Biochemist: Which surface does the binder cover on this target, a DAC domain-containing protein from Acidianus?

The target sequence is: MNLNPLIAIDVNSNIDYLTLFKFISSLKRKFKNIDIAFVIGDGSIIKVGKDEVFRISDSFSVIELMKNFKTIIDDERKKQKFNINNLLKLKKELHRSVMIIVSDKKINSSDEIIFTFDGKKIRLLKGN

The starting minibinder, 79 residues long, is: MTLREQYEAALERIEATALIAAIIVKEAAKGTGADPADAERQLRELARFVRRRKRRLLRNYERALRGEPPREDDRDRDD

Modelled complex:
Amino acid sequence: MNLNPLIAIDVNSNIDYLTLFKFISSLKRKFKNIDIAFVIGDGSIIKVGKDEVFRISDSFSVIELMKNFKTIIDDERKKQKFNINNLLKLKKELHRSVMIIVSDKKINSSDEIIFTFDGKKIRLLKGN
Amino acid sequence: MTLREQYEAALERIEATALIAAIIVKEAAKGTGADPADAERQLRELARFVRRRKRRLLRNYERALRGEPPREDDRDRDD
Repeated sequence: MNLNPLIAIDVNSNIDYLTLFKFISSLKRKFKNIDIAFVIGDGSIIKVGKDEVFRISDSFSVIELMKNFKTIIDDERKKQKFNINNLLKLKKELHRSVMIIVSDKKINSSDEIIFTFDGKKIRLLKGN
Repeated sequence: MTLREQYEAALERIEATALIAAIIVKEAAKGTGADPADAERQLRELARFVRRRKRRLLRNYERALRGEPPREDDRDRDD
């Protein structure tokens, strides 16, 4: 079991970049390594080459990557409902105990420990 | 590894996960200026979730001790 959190960032979210920067920076003080995945509005994971996960050394790089992905992502997919299944599969494959989804979309529950952060509140996704 | 050792290892993983999750809730409150009452609510929700997982783990351990099969549903999702 890997104790480092997996952070999934929805690049189509209208989340304040300074707030996101502070959030990531706070987590880096507590976790030596932070693994970041980027998703689009329908929950699909963005790949760069073969890579779906980025181990980020600084919070500024996270913001810059989000900005870059936001400018090149297909707008049609950002309108669809967020489907968590790709992220659940990734979390399982990476053996991560906790995942945080940074998104302003509503995301329905799973039976795993998953938090959402919408730029204002962090909330546990309720599982049944 | 014995059944007891498997149970104890799984319990330790649940407790480590709960600690990590609590750290995340507290750091998010600091980094975002969130209402302390909301952070307390999330910590209570986390505690309930962890308690449910521990009960399920104990029940399956007891079933194994009786020679009964564990429940096969969602074990991978239950962590």

Structural biologist: Two binder helices cover a largely hydrophobic patch formed by a target helix and neighboring strands, bordered by loops carrying charged residues. All structures and outcomes here are computed rather than measured, with each verdict on binding drawn from a predicted interface. Each design is compared with the template, meaning the best design so far.

Biochemist: What happens with tryptophan in place of the binder's Gln42 and asparagine in place of Arg53?

Structural biologist: That design is predicted to bind worse. In the template, Gln42 rests against target Arg123 and hydrogen-bonds to the backbone of target Leu124, while Arg53 bonds to the backbone of target Asp111. Losing those bonds may matter, but the mutant cannot be placed reliably, so its contacts are unknown.

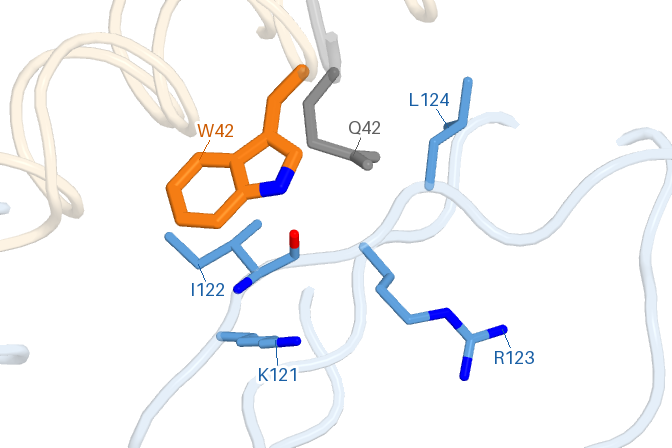
Tryptophan in place of Gln42 near target Arg123 and Leu124, with the old side chain gray, the new one orange and target residues blue. The close-ups each come from a single predicted structure, whose polar contacts are dashed; a bond that most other predictions lack is treated as absent in the text.

Biochemist: And glutamate in place of Ile20, with arginine in place of Glu45?

Structural biologist: The pair is computed to be favorable, and both mutations enter the template. Glu20 keeps isoleucine's contacts with target Leu3, Phe31 and Val98. Arg45 lies against target Leu124, which Glu45 only grazed, and removes a negative charge from this edge. Elsewhere, binder Thr17 gains a hydrogen bond to target Ser97, and binder Asp38 a salt bridge to target Lys121. Neither mutation can take sole credit.

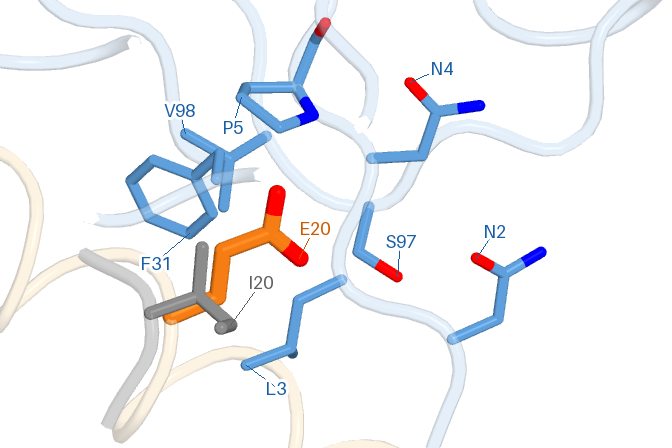
Glutamate in place of Ile20, beside target Leu3, Phe31 and Val98.

Biochemist: What about leucine in place of Glu20 and methionine in place of Ile24?

Structural biologist: Predicted binding is about the same, so the template stays. Leu20 retains target Phe31 and Val98 but loses Leu3. Met24 trades target Leu27 for Pro5 while keeping Phe31, Val98 and Ile100. This patch seems to accommodate more than one arrangement of side chains.

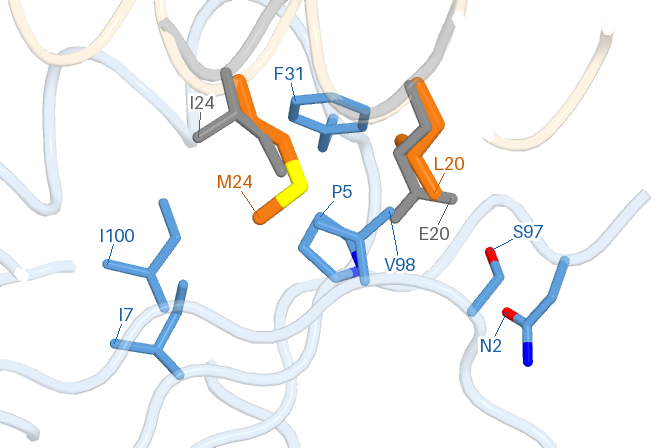
Methionine in place of Ile24 and leucine in place of Glu20, with target Pro5, Phe31, Val98 and Ile100.

Biochemist: Suppose we have asparagine in place of Val25 and methionine in place of Arg45?

Structural biologist: This design is predicted to bind far worse. Asn25 still meets target Phe115, but a polar amide is probably a poorer partner for that ring than valine. Met45 contacts target Lys126 instead of Leu124 and lacks arginine's hydrogen-bonding tip. Either change could be costly.

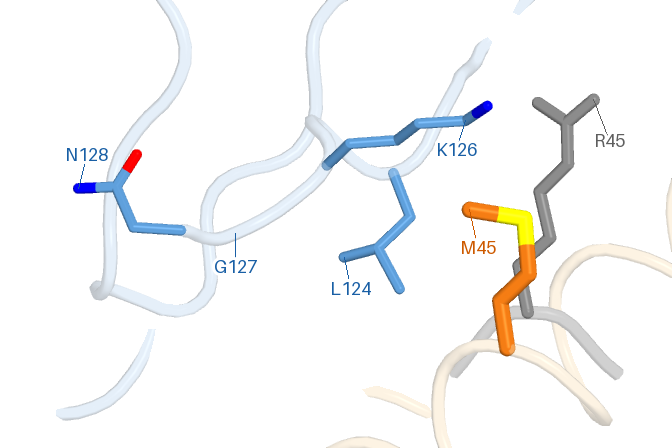
Methionine in place of Arg45, near target Leu124 and Lys126.

Biochemist: How does glutamine in place of Gly31 fare alongside arginine in place of Phe49?

Structural biologist: The design is predicted to bind far better and becomes the template. Where glycine hardly reached the target helix, Gln31 settles against its Lys22, Phe23 and Ser26. Arg49 preserves phenylalanine's packing with target Ile113 and Leu124 and adds hydrogen bonds to the backbones of target Glu112 and Leu125. Arginine plausibly suits this spot because its stalk packs while its tip reaches carbonyl oxygens. Binder Thr32 also gains a bond to the backbone of target Lys120.

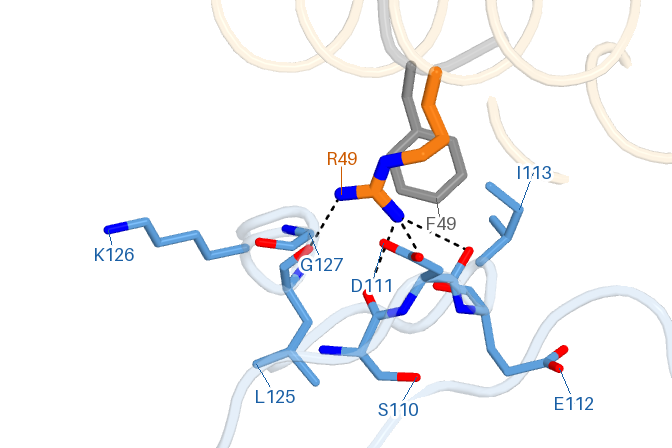
Arginine in place of Phe49, among target Glu112, Ile113 and Leu125.

Biochemist: What comes of glycine in place of Ala28 and arginine in place of Leu46?

Structural biologist: Together they are computed to be strongly unfavorable. Ala28 normally nestles against target Phe23 and Ile122, and Leu46 against target Ile113. No dependable arrangement emerges for the mutant, but glycine could loosen the helix, and arginine would bring charge to a hydrophobic contact.

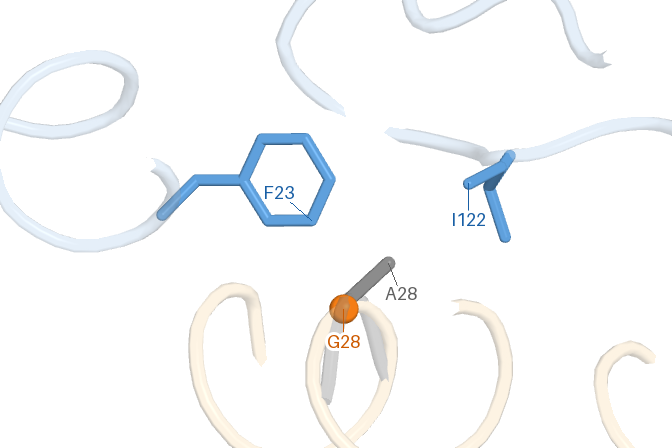
Glycine in place of Ala28, overlaid on the template's pose beside target Phe23 and Ile122.

Biochemist: And tyrosine in place of Glu20, with asparagine in place of Thr32?

Structural biologist: That combination is predicted to bind worse. Tyr20 keeps target Leu3 and Phe31 but loses Pro5 and Val98, so the larger ring may fit less well. Asn32 still touches target Phe117, but gives up threonine's packing and backbone hydrogen bond with target Lys120.

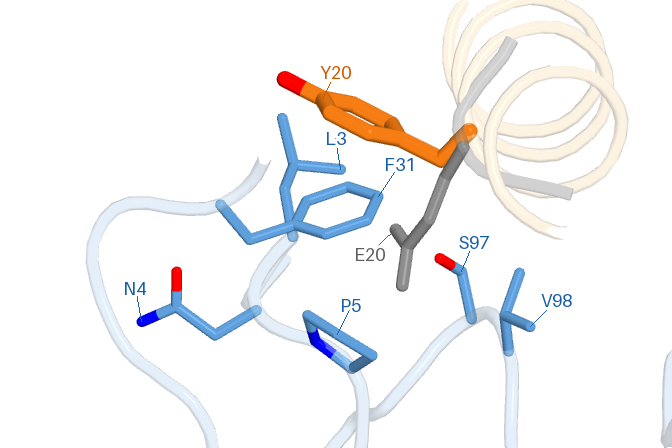
Tyrosine in place of Glu20, with target Leu3, Pro5, Phe31 and Val98.

Biochemist: What about isoleucine in place of Thr17, with leucine in place of Glu20?

Structural biologist: These mutations are computed to be unfavorable. Ile17 remains against target Ser97 but has no hydroxyl to bond with it, and loses target Ile113. Leu20 loses target Pro5. Since leucine appeared in a neutral pair earlier, suspicion falls on position 17, although the template has changed since then.

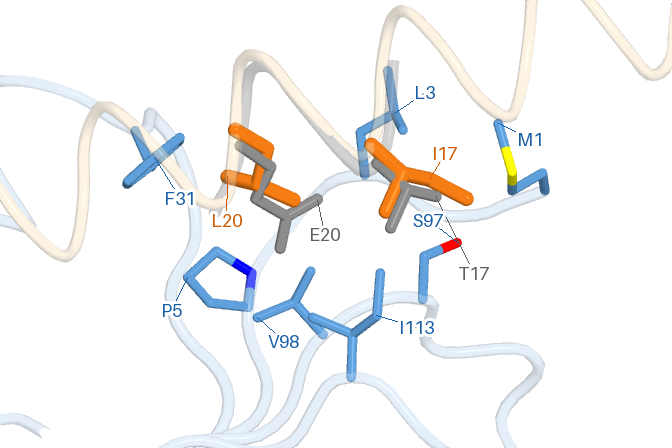
Leucine in place of Glu20 and isoleucine in place of Thr17, near target Pro5, Phe31, Ser97 and Ile113.

Biochemist: How about glycine in place of Gln42 and histidine in place of Arg45?

Structural biologist: The result is predicted to bind much worse. In the template, both residues hydrogen-bond to the backbone of target Leu124. Gly42 has no lasting contact, and His45 merely brushes that leucine. Long polar side chains appear useful for reaching this strand.

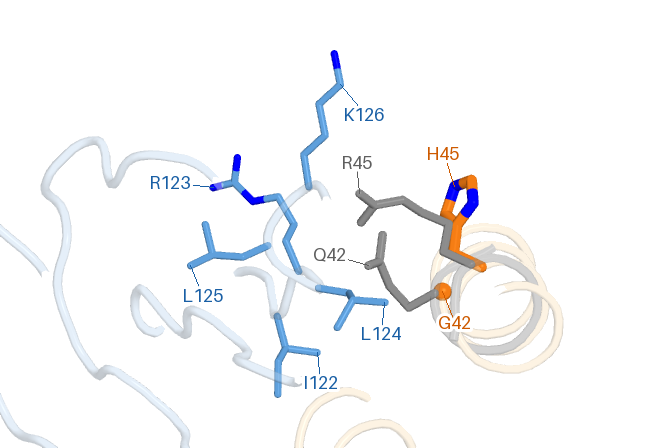
Histidine in place of Arg45 and glycine in place of Gln42, beside target Arg123 and Leu124.

Biochemist: What follows from alanine in place of Arg45 and phenylalanine in place of Arg49?

Structural biologist: This pairing is computed to be highly unfavorable. Ala45 scarcely reaches target Leu124. Phe49 lies against target Asp111, Glu112, Ile113 and Leu124, yet the backbone hydrogen bonds of both arginines are gone. Aromatic packing apparently cannot make up for the combined loss.

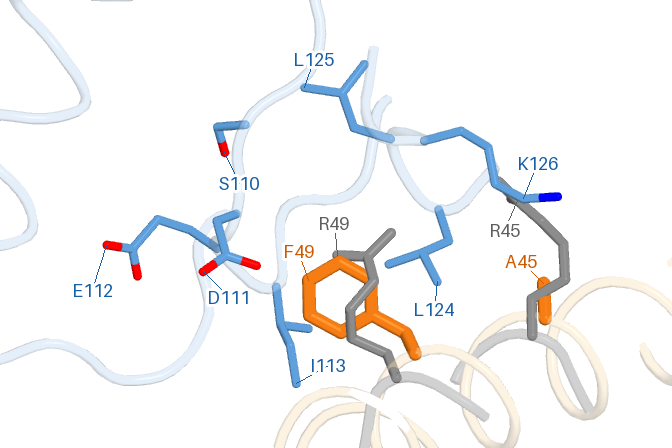
Phenylalanine in place of Arg49 and alanine in place of Arg45, with target Glu112, Ile113, Leu124 and Leu125.

Biochemist: And proline in place of Ala16, with aspartate in place of Glu27?

Structural biologist: It is predicted to bind worse, and the binder sits differently. Ala16 touched target Met1, while Glu27 met target Leu27 and formed a salt bridge with target Lys30. Neither replacement holds a steady contact. Proline may distort the helix, and aspartate, despite keeping the charge, may be too short.

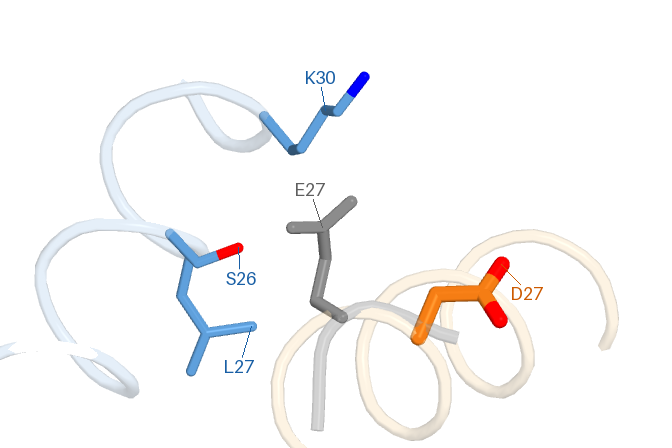
Aspartate in place of Glu27, near target Ser26, Leu27 and Lys30.

Biochemist: What do tyrosine in place of Glu27 and phenylalanine in place of Gln31 do?

Structural biologist: They are computed to be very unfavorable. Tyr27 still leans on target Lys30 but cannot form the salt bridge. The binder's new Phe31 meets the same target residues as glutamine, although neighboring Thr32 loses its bond to target Lys120. Those missing polar interactions are a plausible cause.

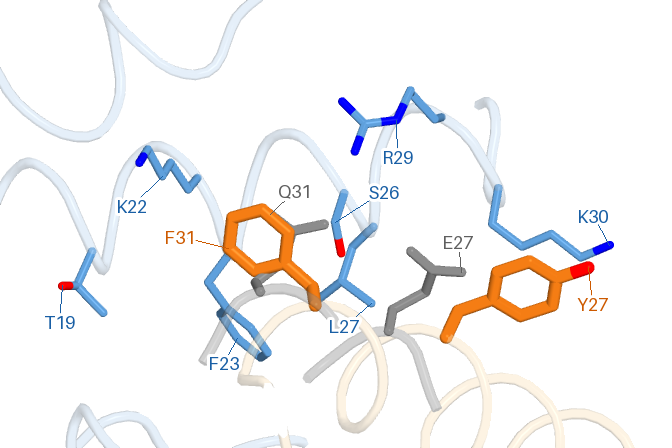
Phenylalanine in place of Gln31 and tyrosine in place of Glu27, along target Lys22, Phe23, Ser26 and Lys30.

Biochemist: Suppose the design has methionine in place of Val25 and glutamate in place of Arg49?

Structural biologist: Then it is predicted to bind far worse. Met25 stays on target Phe115, while Glu49 only skims target Asp111 and Ile113. Glutamate cannot donate arginine's hydrogen bonds and may be repelled by the acidic loop, though methionine's bulk could also contribute.

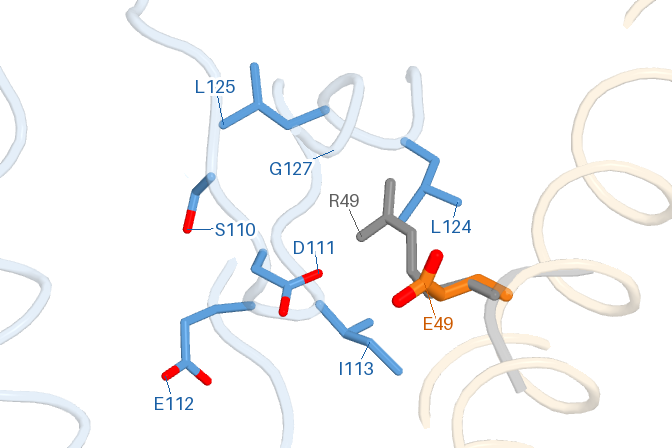
Glutamate in place of Arg49, beside target Asp111, Glu112 and Ile113.

Biochemist: And methionine in place of Arg49, with isoleucine in place of Arg77?

Structural biologist: That too is computed to be strongly unfavorable. Met49 preserves packing with target Ile113 and Leu124, but neither backbone bond. Arg77, in a binder loop, only grazed target Asn128, and Ile77 has no persistent contact. This points toward the polar tip of Arg49, without isolating it.

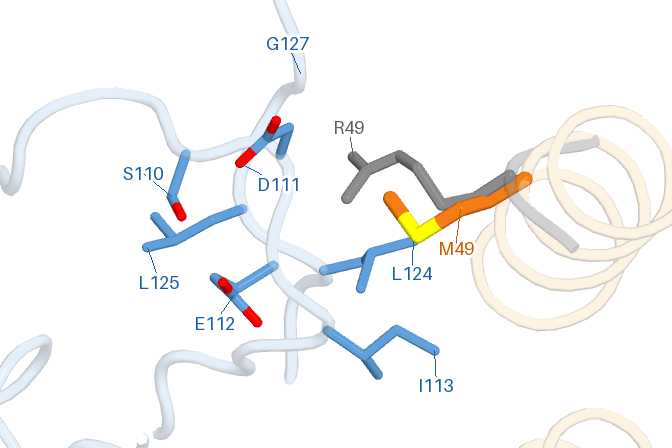
Methionine in place of Arg49, with target Glu112, Ile113, Leu124 and Leu125.

Biochemist: What about leucine in place of Ala21 and lysine in place of Gln42?

Structural biologist: The design is predicted to bind much worse. Ala21 sits against target Phe115, where leucine may be too large, and lysine may not reproduce glutamine's bond to target Leu124. Both ideas are tentative because the mutant's placement is uncertain.

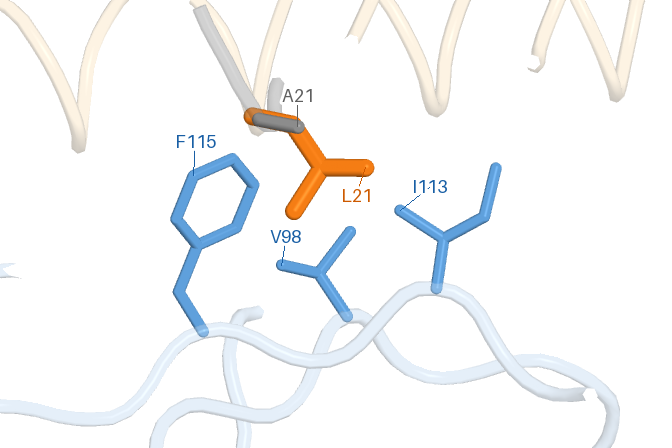
Leucine in place of Ala21, near target Val98, Ile113 and Phe115.

Biochemist: How do leucine in place of Gln31 and phenylalanine in place of Arg53 compare?

Structural biologist: They are computed to be roughly neutral and are not carried forward. Leu31 keeps target Lys22 and Phe23 but loses Ser26. Phe53 keeps target Ile113 without arginine's bond to the backbone of target Asp111. That bond may be dispensable, unless the two mutations offset each other.

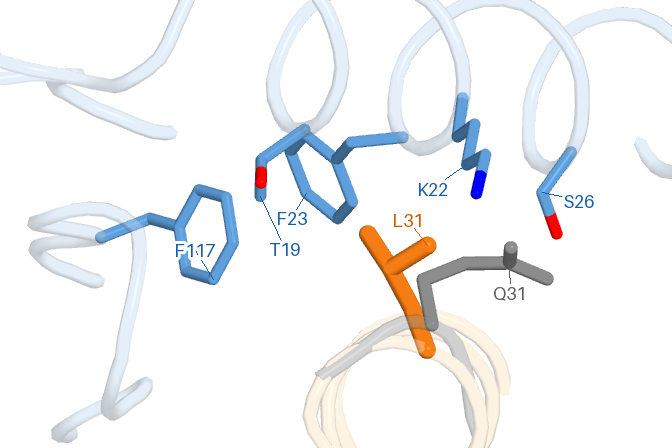
Leucine in place of Gln31, beside target Lys22, Phe23 and Ser26.

Biochemist: And proline in place of Leu19, with lysine in place of Leu46?

Structural biologist: This one is predicted to bind far worse. The template's leucines contact target Leu3 and Ile113, respectively. There is no trustworthy model of the new contacts, but proline could disrupt the first helix, and lysine would put a charge against a nonpolar side chain.

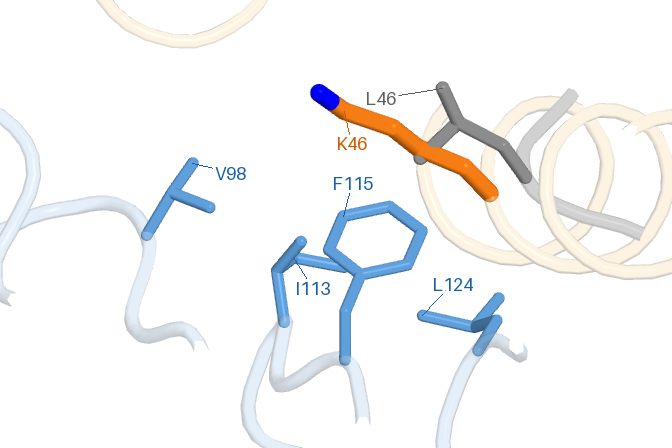
Lysine in place of Leu46, overlaid on the template's pose near target Ile113, Phe115 and Leu124.

Biochemist: Which design is best overall?

Structural biologist: The one with glutamate in place of Ile20, glutamine in place of Gly31, arginine in place of Glu45 and arginine in place of Phe49. It is predicted to bind far better than the start, and its interface is modelled with confidence.

Its sequence is: MTLREQYEAALERIEATALEAAIIVKEAAKQTGADPADAERQLRRLARRVRRRKRRLLRNYERALRGEPPREDDRDRDD

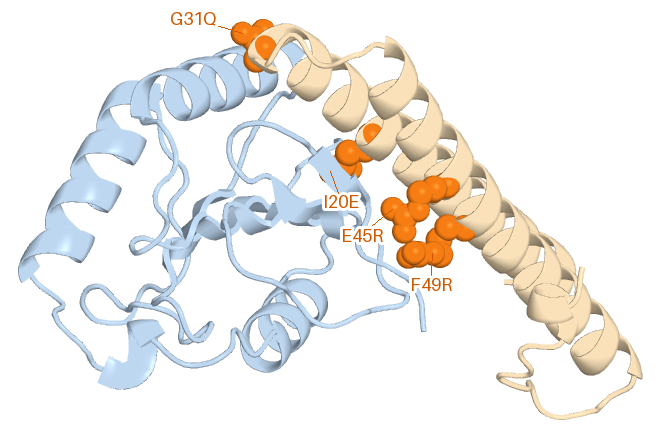
The whole final complex, with the target pale blue, the binder pale orange and side chains that differ from the start as orange spheres.

Biochemist: So what does this target want from a binder?

Structural biologist: Mutations came in pairs, so individual preferences are inferences. The predictions favor a nonpolar center: small Ala21 and Ala28, with Ile24, Val25 and Leu46, facing target Phe23, Phe31, Val98, Ile113 and Phe115. Beside it they favor long hydrogen-bond donors, the binder's Gln42, Arg45 and especially Arg49, reaching the target backbone at Glu112, Leu124 and Leu125.

On the binder's first helix, they favor hydrogen-bonding threonines at 17 and 32, Glu27 opposite target Lys30, and a medium-sized side chain such as glutamine at 31. Binder positions 20 and 53 seem more permissive. They disfavor proline or new glycines in the contacting helices, positive charge at 46, and replacements that keep packing but surrender the polar bonds at 17, 27, 32, 45 or 49.